# Side-chain replacements in an antibody against a DUF4258 protein

The target is a DUF4258 domain-containing protein from Pseudomonadota. Its binding site spans helices, strands and loops, mixing hydrophobic patches with charged and polar side chains.

Target sequence: MKPSATYTMHATQRMHERGITQAHTQIVLKYGEINCDSYVLNQKNTQKTIHDLQKNCRKATPSQQASLQHDLKILKQILDKGGVVVVEYNNAVLTCYNFNSHKRRKNYHR

Starting antibody Fv: VH: EVQLVESGGGLVQPGGSLRLSCAASGFFLFDYIIHWVRQAPGKGLEWVAAIKVYPDREYYADSVKGRFTISADTSKNTAYLQMNSLRAEDTAVYYCSRRTYSLIDDVWGQGTLVTVSS VL: DIQMTQSPSSLSASVGDRVTITCRASQDISRYLAWYQQKPGKAPKLLIYSTSNLQSGVPSRFSGSRSGTDFTLTISSLQPEDFATYYCQQYRPRRWTFGQGTKVEIK

Here is the predicted structure of the unmutated complex.
């Protein structure tokens, strides 16, 4: 069995508060762009990933199609959230959050 | 059951071309980053190229840029390294490996020998 | 364009010795450094990723550390199966580079 990322207590709490599932975080770790310690699926790169998977799904074997369709479902959920960021260190998810510049601007003015 | 098998190595003259294959079994190639790493006889490891299938991205070492092309055929679950304008210094065992960005899953093939000689 | 300078190029040691190998990166690579072990005629084997995290199945006598752009692999008590060549590799996204290697030989 391949090891998956572990989750800190802090990360689990943030996931609950923000409606982010382990499936979301696994997809962000798989497809996200790395920026320092963060893996990022924003609107643009999530849309590109969805389009690339959709283009190849019809050409895929049945077992490949099942895997791609699972990932597509989760990617569409991430797109609906406006993107997701996952912070990972030493195979542990430390925290995660929705990609939302409005929330960051409010925090700076406080 | 998880395997990577390289093939396509052989003897080729300088200036020639060769296409290496990296066939994956037991996993989907598009779930990972596929790397080519080479090792000249008696020398160290040198990273050559990498491909991420989704979203599509290709990366090359400076020593091979413009001469080598990495690609993948997802339906055949196989990555390729097209090597053009080969030089004697390209003589090496070529390994493919699968990786995630976090490196928590790192699997290597056994390598295929490329000899570039007159 | 990131260079990894590994030292020493070779060393001789006895079973039970503490062995230290270093790599220096030419620029900041954050935590994105791995250590590999390679035995003759075999593919490389990942030992350590993310500077200090042991790969599954790797004995705890192996450890990794960092000070700035200097990275260290330590084998606390060398075993007979540890005689091999060791490589560092930086894997900051988009640019992957190996060090030159360190051959660990029987004294």
């Amino acid at each position: 069995m391949k090891p998956s990322a572990t989750y800190t207590m802090h990360a689990t709490q943030r996931m609950h508060e923000r409606g982010i599932t382990q499936a979301h975080t696994q997809i962000v770790l798989k497809y996200g762009e790395i920026n320092c310690d963060s893996y990022v699926l924003n609107q643009k790169n999530t849309q590109k990933t969805i389009h690339d998977l959709q283009k190849n799904c019809r050409k895929a074997t049945p077992s490949q199609q099942a895997s791609l369709q699972h990932d597509l479902k989760i990617l569409k959920q991430i797109l609906d959230k406006g993107g997701v960021v996952v912070v990972e260190y030493n195979n542990a998810v430390l925290t995660c959050y929705n990609f939302n510049s409005h929330k960051r601007r409010k925090n700076y003015h406080r | 059951e998880v395997q990577l098998v390289e093939s396509g190595g052989g003897l080729v003259q300088p200036g020639g071309s060769l296409r290496l294959s990296c066939a994956a079994s037991g996993f989907f190639l598009f779930d990972y980053i596929i790397h080519w790493v080479r090792q000249a006889p008696g020398k160290g490891l040198e990273w050559v190229a990498a491909i991420k299938v989704y979203p599509d991205r290709e990366y090359y070492a400076d020593s091979v840029k413009g001469r080598f092309t990495i690609s993948a055929d997802t339906s055949k679950n196989t990555a390729y390294l097209q090597m053009n304008s080969l030089r004697a210094e390209d003589t090496a065992v070529y390994y493919c490996s699968r990786r995630t960005y976090s490196l928590i899953d790192d699997v290597w093939g056994q390598g295929t020998l490329v000899t570039v000689s007159s | 364009d990131i260079q990894m300078t590994q030292s020493p190029s070779s060393l001789s040691a006895s079973v039970g010795d503490r062995v230290t190998i270093t790599c220096r990166a030419s620029q900041d690579i954050s935590r994105y450094l791995a250590w590999y072990q390679q035995k003759p005629g075999k593919a490389p084997k990942l030992l350590i990723y993310s500077t200090s995290n042991l790969q599954s199945g790797v004995p705890s006598r192996f450890s990794g550390s960092r000070s700035g752009t200097d990275f260290t692999l330590t084998i606390s008590s060398l075993q007979p199966e540890d005689f091999a060549t060791y490589y560092c590799q930086q894997y900051r996204p988009r640019r992957w580079t190996f060090g030159q290697g360190t051959k660990v030989e029987i004294k």

Binder residues are marked HC (heavy chain) or LC (light chain), and unmarked residues belong to the target. Numbering is sequential along each chain. All structures and outcomes here are computed rather than measured, so real binding may differ. Each round is compared with the baseline, the best design so far.

## Round 1: HC Lys54 and HC Phe57

When HC tyrosine 54 to lysine and HC arginine 57 to phenylalanine are applied, predicted binding weakens sharply. HC Tyr54 originally lies against Tyr31, Asp52, Leu53, Asn56 and Leu68, while HC Arg57 pairs with Glu33. The variant cannot be placed reliably, perhaps because lysine brings charge into a partly hydrophobic patch. The baseline stands.

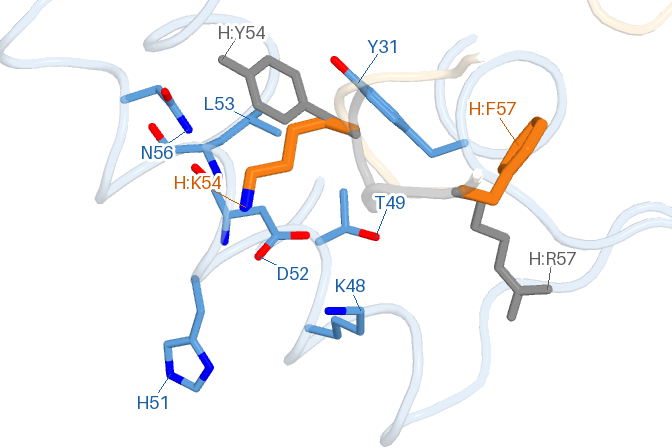
HC Lys54 and HC Phe57 overlaid on the baseline pose near Tyr31, Asp52 and Leu53, with old side chains gray, new ones orange and target residues blue. These views use one predicted model apiece and draw its polar contacts as dashes; some don't hold up in repeat predictions, and the text doesn't count them.

## Round 2: HC Arg100 and HC Pro102

Engineered into the baseline, HC threonine 100 to arginine and HC serine 102 to proline tighten modelled binding. Neither original residue makes much contact. HC Pro102 now rests against Leu29 and Glu88, plausibly adding nonpolar packing, while HC Arg100 only grazes Lys2. LC Asn53 also gains a hydrogen bond to Asn90. Both replacements are kept.

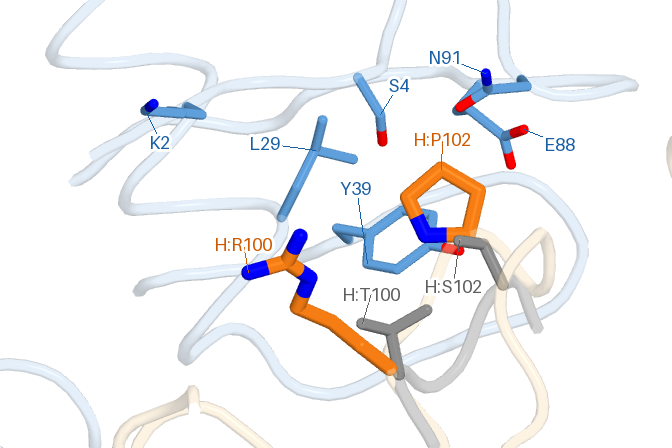
HC Arg100 and HC Pro102 with Lys2, Leu29 and Glu88.

## Round 3: HC His57 and LC Tyr93

With HC arginine 57 to histidine and LC proline 93 to tyrosine, predicted binding goes down. Histidine loses the Glu33 salt bridge, and tyrosine trades proline's packing against Ile34 for a marginal contact with Arg110. Either loss could matter, and neither replacement is kept.

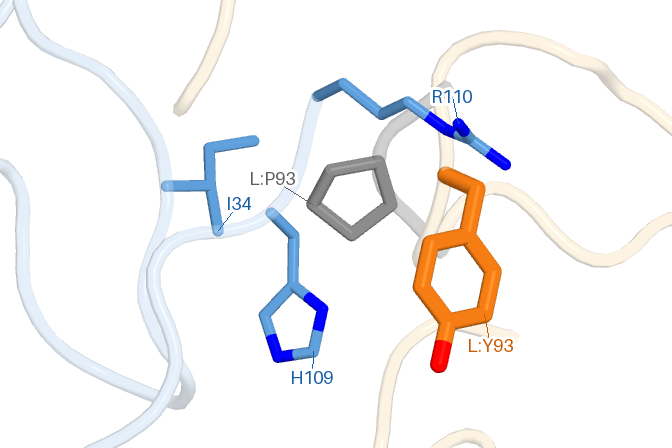
LC Tyr93 with Ile34, His109 and Arg110.

## Round 4: HC Thr30 and HC Tyr31

For HC phenylalanine 30 to threonine and HC aspartate 31 to tyrosine, the expected consequence is much worse binding. In the baseline, HC Phe30 covers Gln64 and Leu68, and HC Asp31 forms a salt bridge with Lys30. No dependable pose emerges, possibly because neighboring anchors disappear together. The pair is dropped.

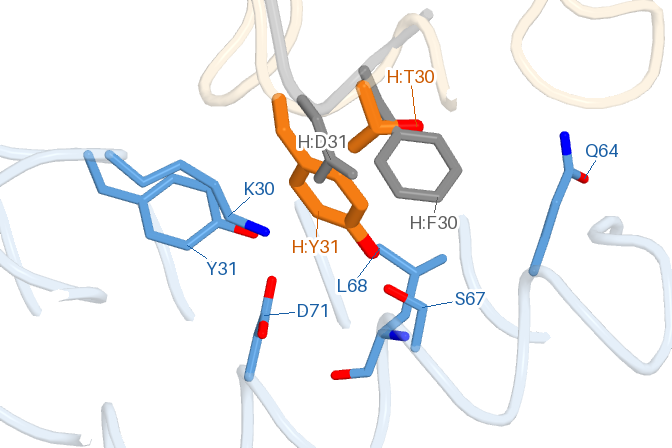
HC Thr30 and HC Tyr31 overlaid on the baseline pose near Lys30, Gln64 and Leu68.

## Round 5: HC Tyr103 and LC Arg32

Computed binding after HC leucine 103 to tyrosine and LC tyrosine 32 to arginine is stronger. HC Tyr103 reaches Pro3, where leucine had no steady contact, and aromatic rings often pack well against proline. LC Arg32 preserves the hydrogen bond to the Cys36 backbone, although LC Asn53 loses its bond to Asn90. Both replacements carry forward.

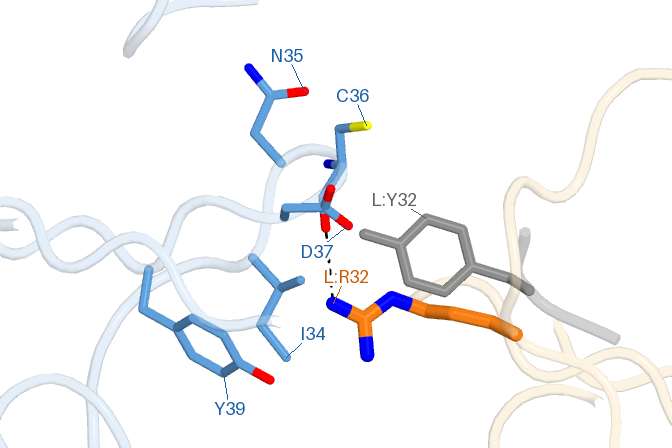
LC Arg32 with Cys36, Asp37 and Tyr39.

## Round 6: HC Val28 and LC Ala93

Looking at HC phenylalanine 28 to valine and LC proline 93 to alanine, the binding prediction is strongly unfavorable. Valine loses the ring's contacts with Ser63, Gln64 and Ser67, and alanine loses Ile34. Both seem too small to reach. HC Asp56 also loses its backbone hydrogen bond to Asp52. The baseline stands.

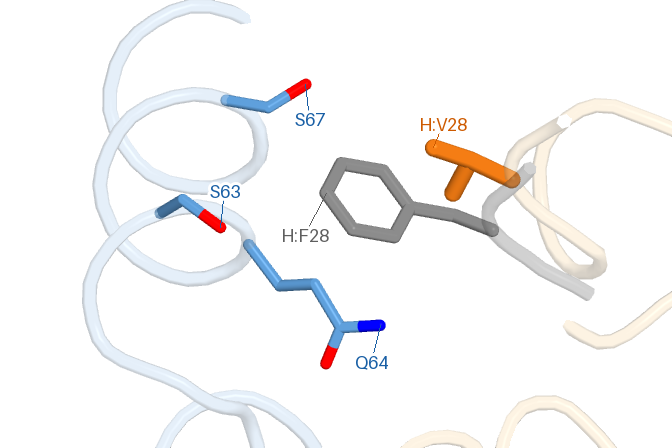
HC Val28 with Ser63, Gln64 and Ser67.

## Round 7: HC Trp102 and LC Leu50

When HC proline 102 to tryptophan and LC serine 50 to leucine are applied, binding is expected to weaken. Tryptophan contacts Leu29, Lys30 and Tyr39 instead of Glu88, while leucine touches Asn90 without serine's hydrogen bond. HC Pro55 leaves Lys48 and Thr49, suggesting that the added bulk shifts the antibody. Neither replacement stays.

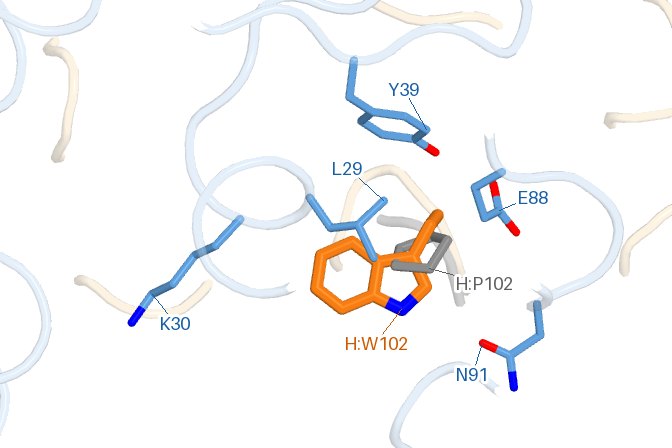
HC Trp102 with Leu29, Lys30, Tyr39 and Glu88.

## Round 8: HC Ser57 and LC Tyr31

Built into the baseline, HC arginine 57 to serine and LC arginine 31 to tyrosine tighten predicted binding. The first gives up a salt bridge to Glu33, and the second gives up those to Asp37 and Glu88. LC Tyr31 instead hydrogen-bonds to Glu88 and lies against Tyr89 and Asn90, a fit that may outweigh exposed charge pairs. LC Arg66 gains a hydrogen bond to Tyr89 as LC Ser50 loses its bond to Asn90. Both replacements are kept.

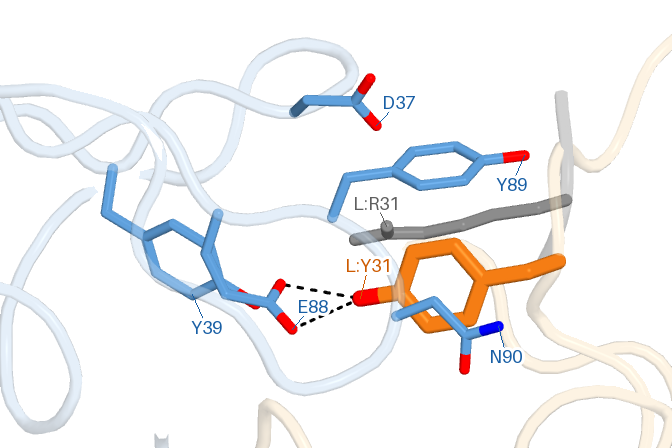
LC Tyr31 with Asp37, Glu88, Tyr89 and Asn90.

## Round 9: HC Lys31 and LC Leu50

With HC aspartate 31 to lysine and LC serine 50 to leucine, modelled binding falls steeply. The variant has no trustworthy pose. LC Ser50 only brushes Asn90 beforehand, so the likelier cause is turning the partner of Lys30 into a like charge. The pair is dropped.

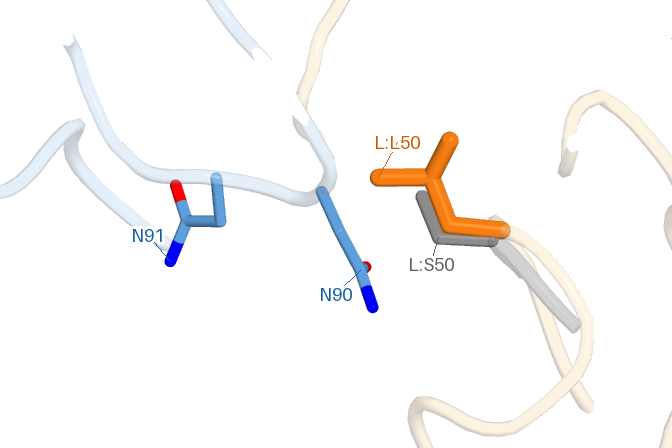
LC Leu50 overlaid on the baseline pose near Asn90 and Asn91.

## Round 10: HC Gln53 and HC Ile54

For HC valine 53 to glutamine and HC tyrosine 54 to isoleucine, the computed consequence is improved binding. Glutamine hydrogen-bonds to Asn56, where valine had no steady partner. Isoleucine gives up Asp52 and Leu68 but retains Tyr31, Leu53 and Asn56, suggesting that this patch accepts a hydrophobic group without a ring. Framework HC Thr74 gains contacts with Asn56 and Ala60. Both replacements join the baseline.

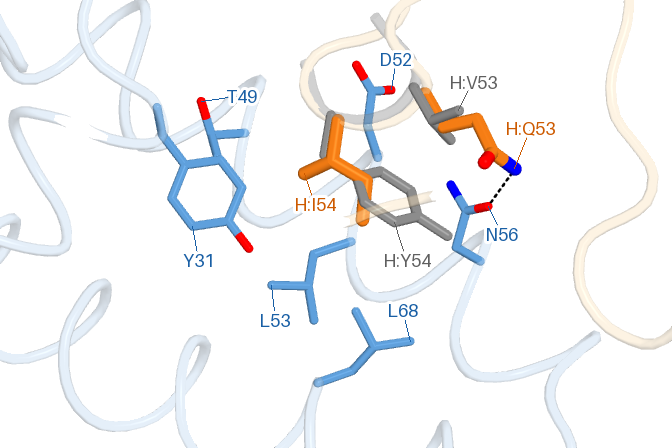
HC Gln53 and HC Ile54 with Tyr31, Leu53 and Asn56.

## Round 11: HC Ser31 and HC Gln105

Predicted binding after HC aspartate 31 to serine and HC aspartate 105 to glutamine is far weaker. Serine loses the Lys30 salt bridge, and HC Phe28 and HC Phe30 shift their packing. HC position 105 has no steady contact either way, which points toward the lost bridge without proving it responsible. The baseline stands.

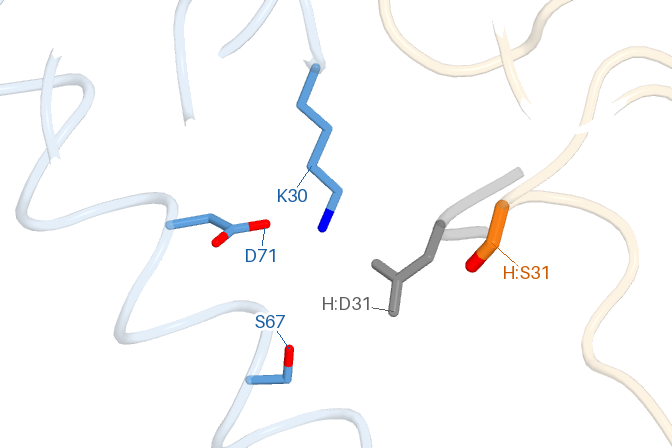
HC Ser31 with Lys30, Ser67 and Asp71.

## Round 12: HC Leu28 and LC Tyr32

Looking at HC phenylalanine 28 to leucine and LC arginine 32 to tyrosine, the modelled verdict is unfavorable. Leucine leaves Ser63 and only skims Gln64 and Ser67, apparently a poor substitute for a flat ring. Tyrosine keeps arginine's hydrogen bond to Tyr39 but loses the one to the Cys36 backbone. Neither is kept.

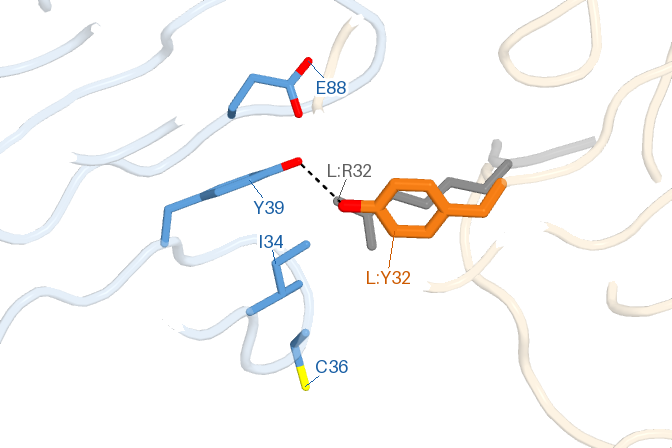
LC Tyr32 with Ile34, Cys36 and Tyr39.

## Round 13: LC Asp56 and LC Leu94

When LC serine 56 to aspartate and LC arginine 94 to leucine are applied, binding is expected to stay about the same. LC position 56 grazes Met1 in both forms. Leucine removes a salt bridge to Glu33, which therefore seems to contribute little. The baseline is unchanged.

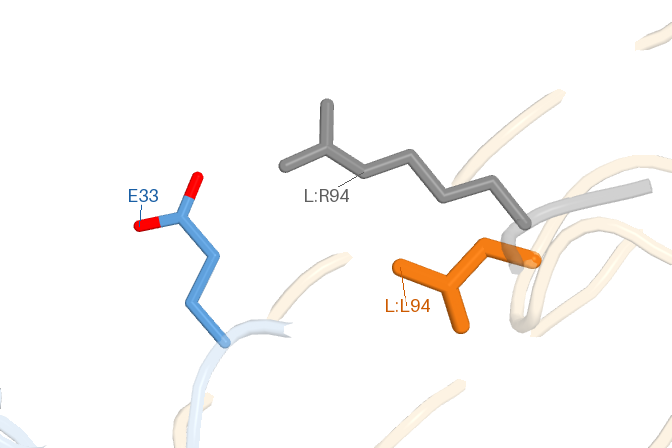
LC Leu94 with Glu33.

## Round 14: HC Tyr30 and HC Gly31

Introduced into the baseline, HC phenylalanine 30 to tyrosine and HC aspartate 31 to glycine loosen predicted binding. Tyrosine retains Leu68 and exchanges Gln64 packing for a hydrogen bond to Ser67. That apparently cannot offset the Lys30 salt bridge lost with glycine. The pair is dropped.

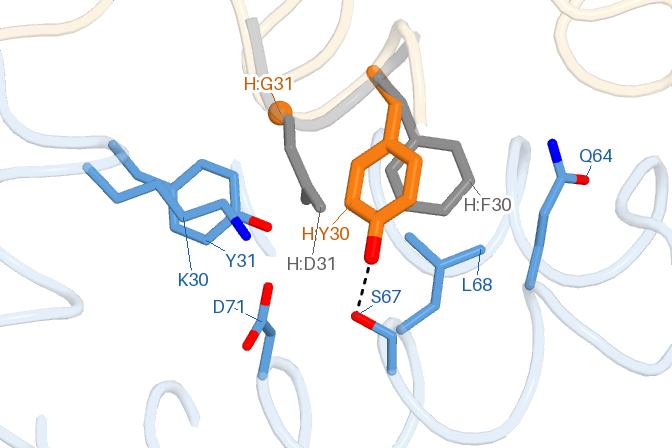
HC Tyr30 and HC Gly31 with Lys30, Gln64, Ser67 and Leu68.

## Round 15: HC Tyr100 and LC Tyr92

With HC arginine 100 to tyrosine and LC arginine 92 to tyrosine, computed binding goes down. Neither arginine has a steady partner, whereas HC Tyr100 meets Pro3 and Lys30, and LC Tyr92 hydrogen-bonds to the Cys36 backbone. HC Gln53 loses Asn56 and LC Arg94 loses Glu33, but other polar contacts form, so the contacts leave the result unexplained. Neither replacement stays.

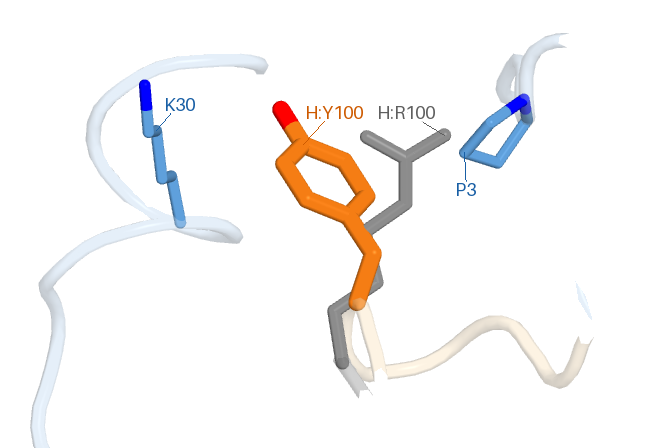
HC Tyr100 with Pro3 and Lys30.

## Round 16: LC Phe49 and LC Val50

For LC tyrosine 49 to phenylalanine and LC serine 50 to valine, the expected consequence is worse binding. Both lose faint contacts with Asn91, valine settles against Asn90, and LC Arg66 loses its bond to Tyr89. Removing hydroxyls may suit this polar loop poorly. The baseline stands.

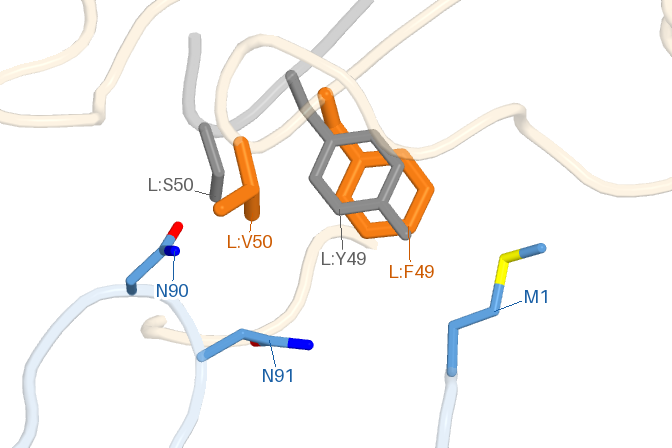
LC Phe49 and LC Val50 with Met1, Asn90 and Asn91.

## Round 17: HC Tyr31 and LC Thr53

Modelled binding after HC aspartate 31 to tyrosine and LC asparagine 53 to threonine is much weaker. Tyrosine contacts Lys30, Ser67 and Leu68 but cannot form the salt bridge. Its bulk may also disturb neighbors, since HC Lys52 and HC Gln53 lose their hydrogen bonds. Threonine gives up only marginal contacts with Asn90 and Asn91. Neither is kept.

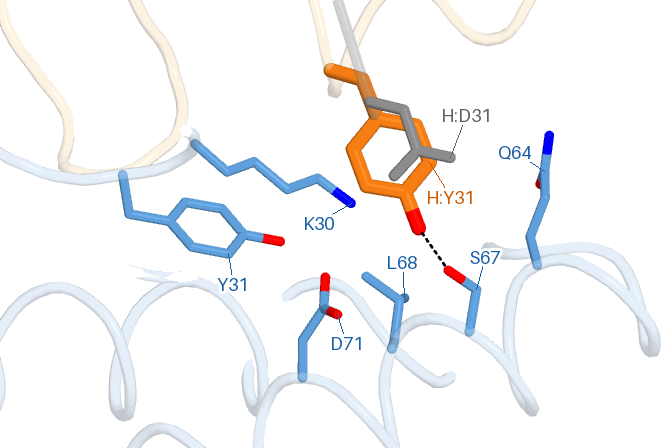
HC Tyr31 with Lys30, Ser67 and Leu68.

## The resulting design

The best design is the baseline set in round 10, predicted to bind far better than the start and with a confidently modelled interface.

Final sequence: VH: EVQLVESGGGLVQPGGSLRLSCAASGFFLFDYIIHWVRQAPGKGLEWVAAIKQIPDSEYYADSVKGRFTISADTSKNTAYLQMNSLRAEDTAVYYCSRRRYPYIDDVWGQGTLVTVSS VL: DIQMTQSPSSLSASVGDRVTITCRASQDISYRLAWYQQKPGKAPKLLIYSTSNLQSGVPSRFSGSRSGTDFTLTISSLQPEDFATYYCQQYRPRRWTFGQGTKVEIK

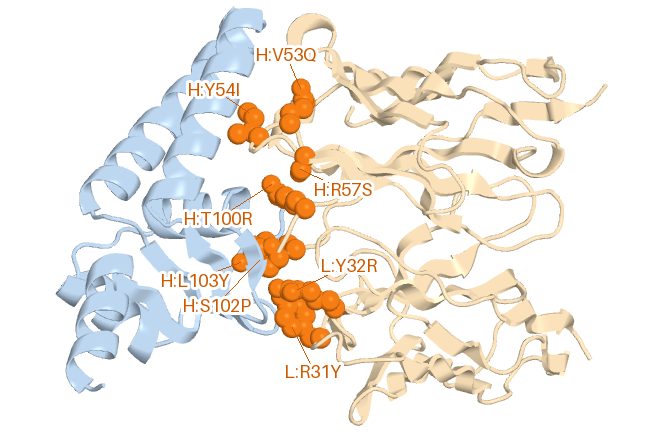
The whole final complex, with the target pale blue, the binder pale orange and side chains that differ from the start as orange spheres.

## What this target wants from a binder

Because every replacement comes paired with another, preferences at single positions are inferences.

Along the target's helices, the predictions favor aromatic rings at HC 28 and HC 30, and aspartate at HC 31 to pair with Lys30. Every variant lacking that aspartate fares worse, even though it sits near the like-charged Asp71. They also favor a hydrophobic side chain at HC 54 against Tyr31 and Leu53, beside a hydrogen-bonding glutamine at HC 53.

Across the strands and loops, the predictions favor compact proline at HC 102, tyrosine at HC 103 against Pro3, Ser4 and Ala5, and proline at LC 93 against Ile34. Tyrosine suits LC 31 beside Glu88 and Tyr89, and arginine at LC 32 bonds to both Cys36 and Tyr39. The salt bridges to Glu33 each appear dispensable.

The predictions argue against shrinking HC 28, removing or reversing the charge at HC 31, placing lysine at HC 54, crowding HC 102, and making LC 50 hydrophobic beside Asn90.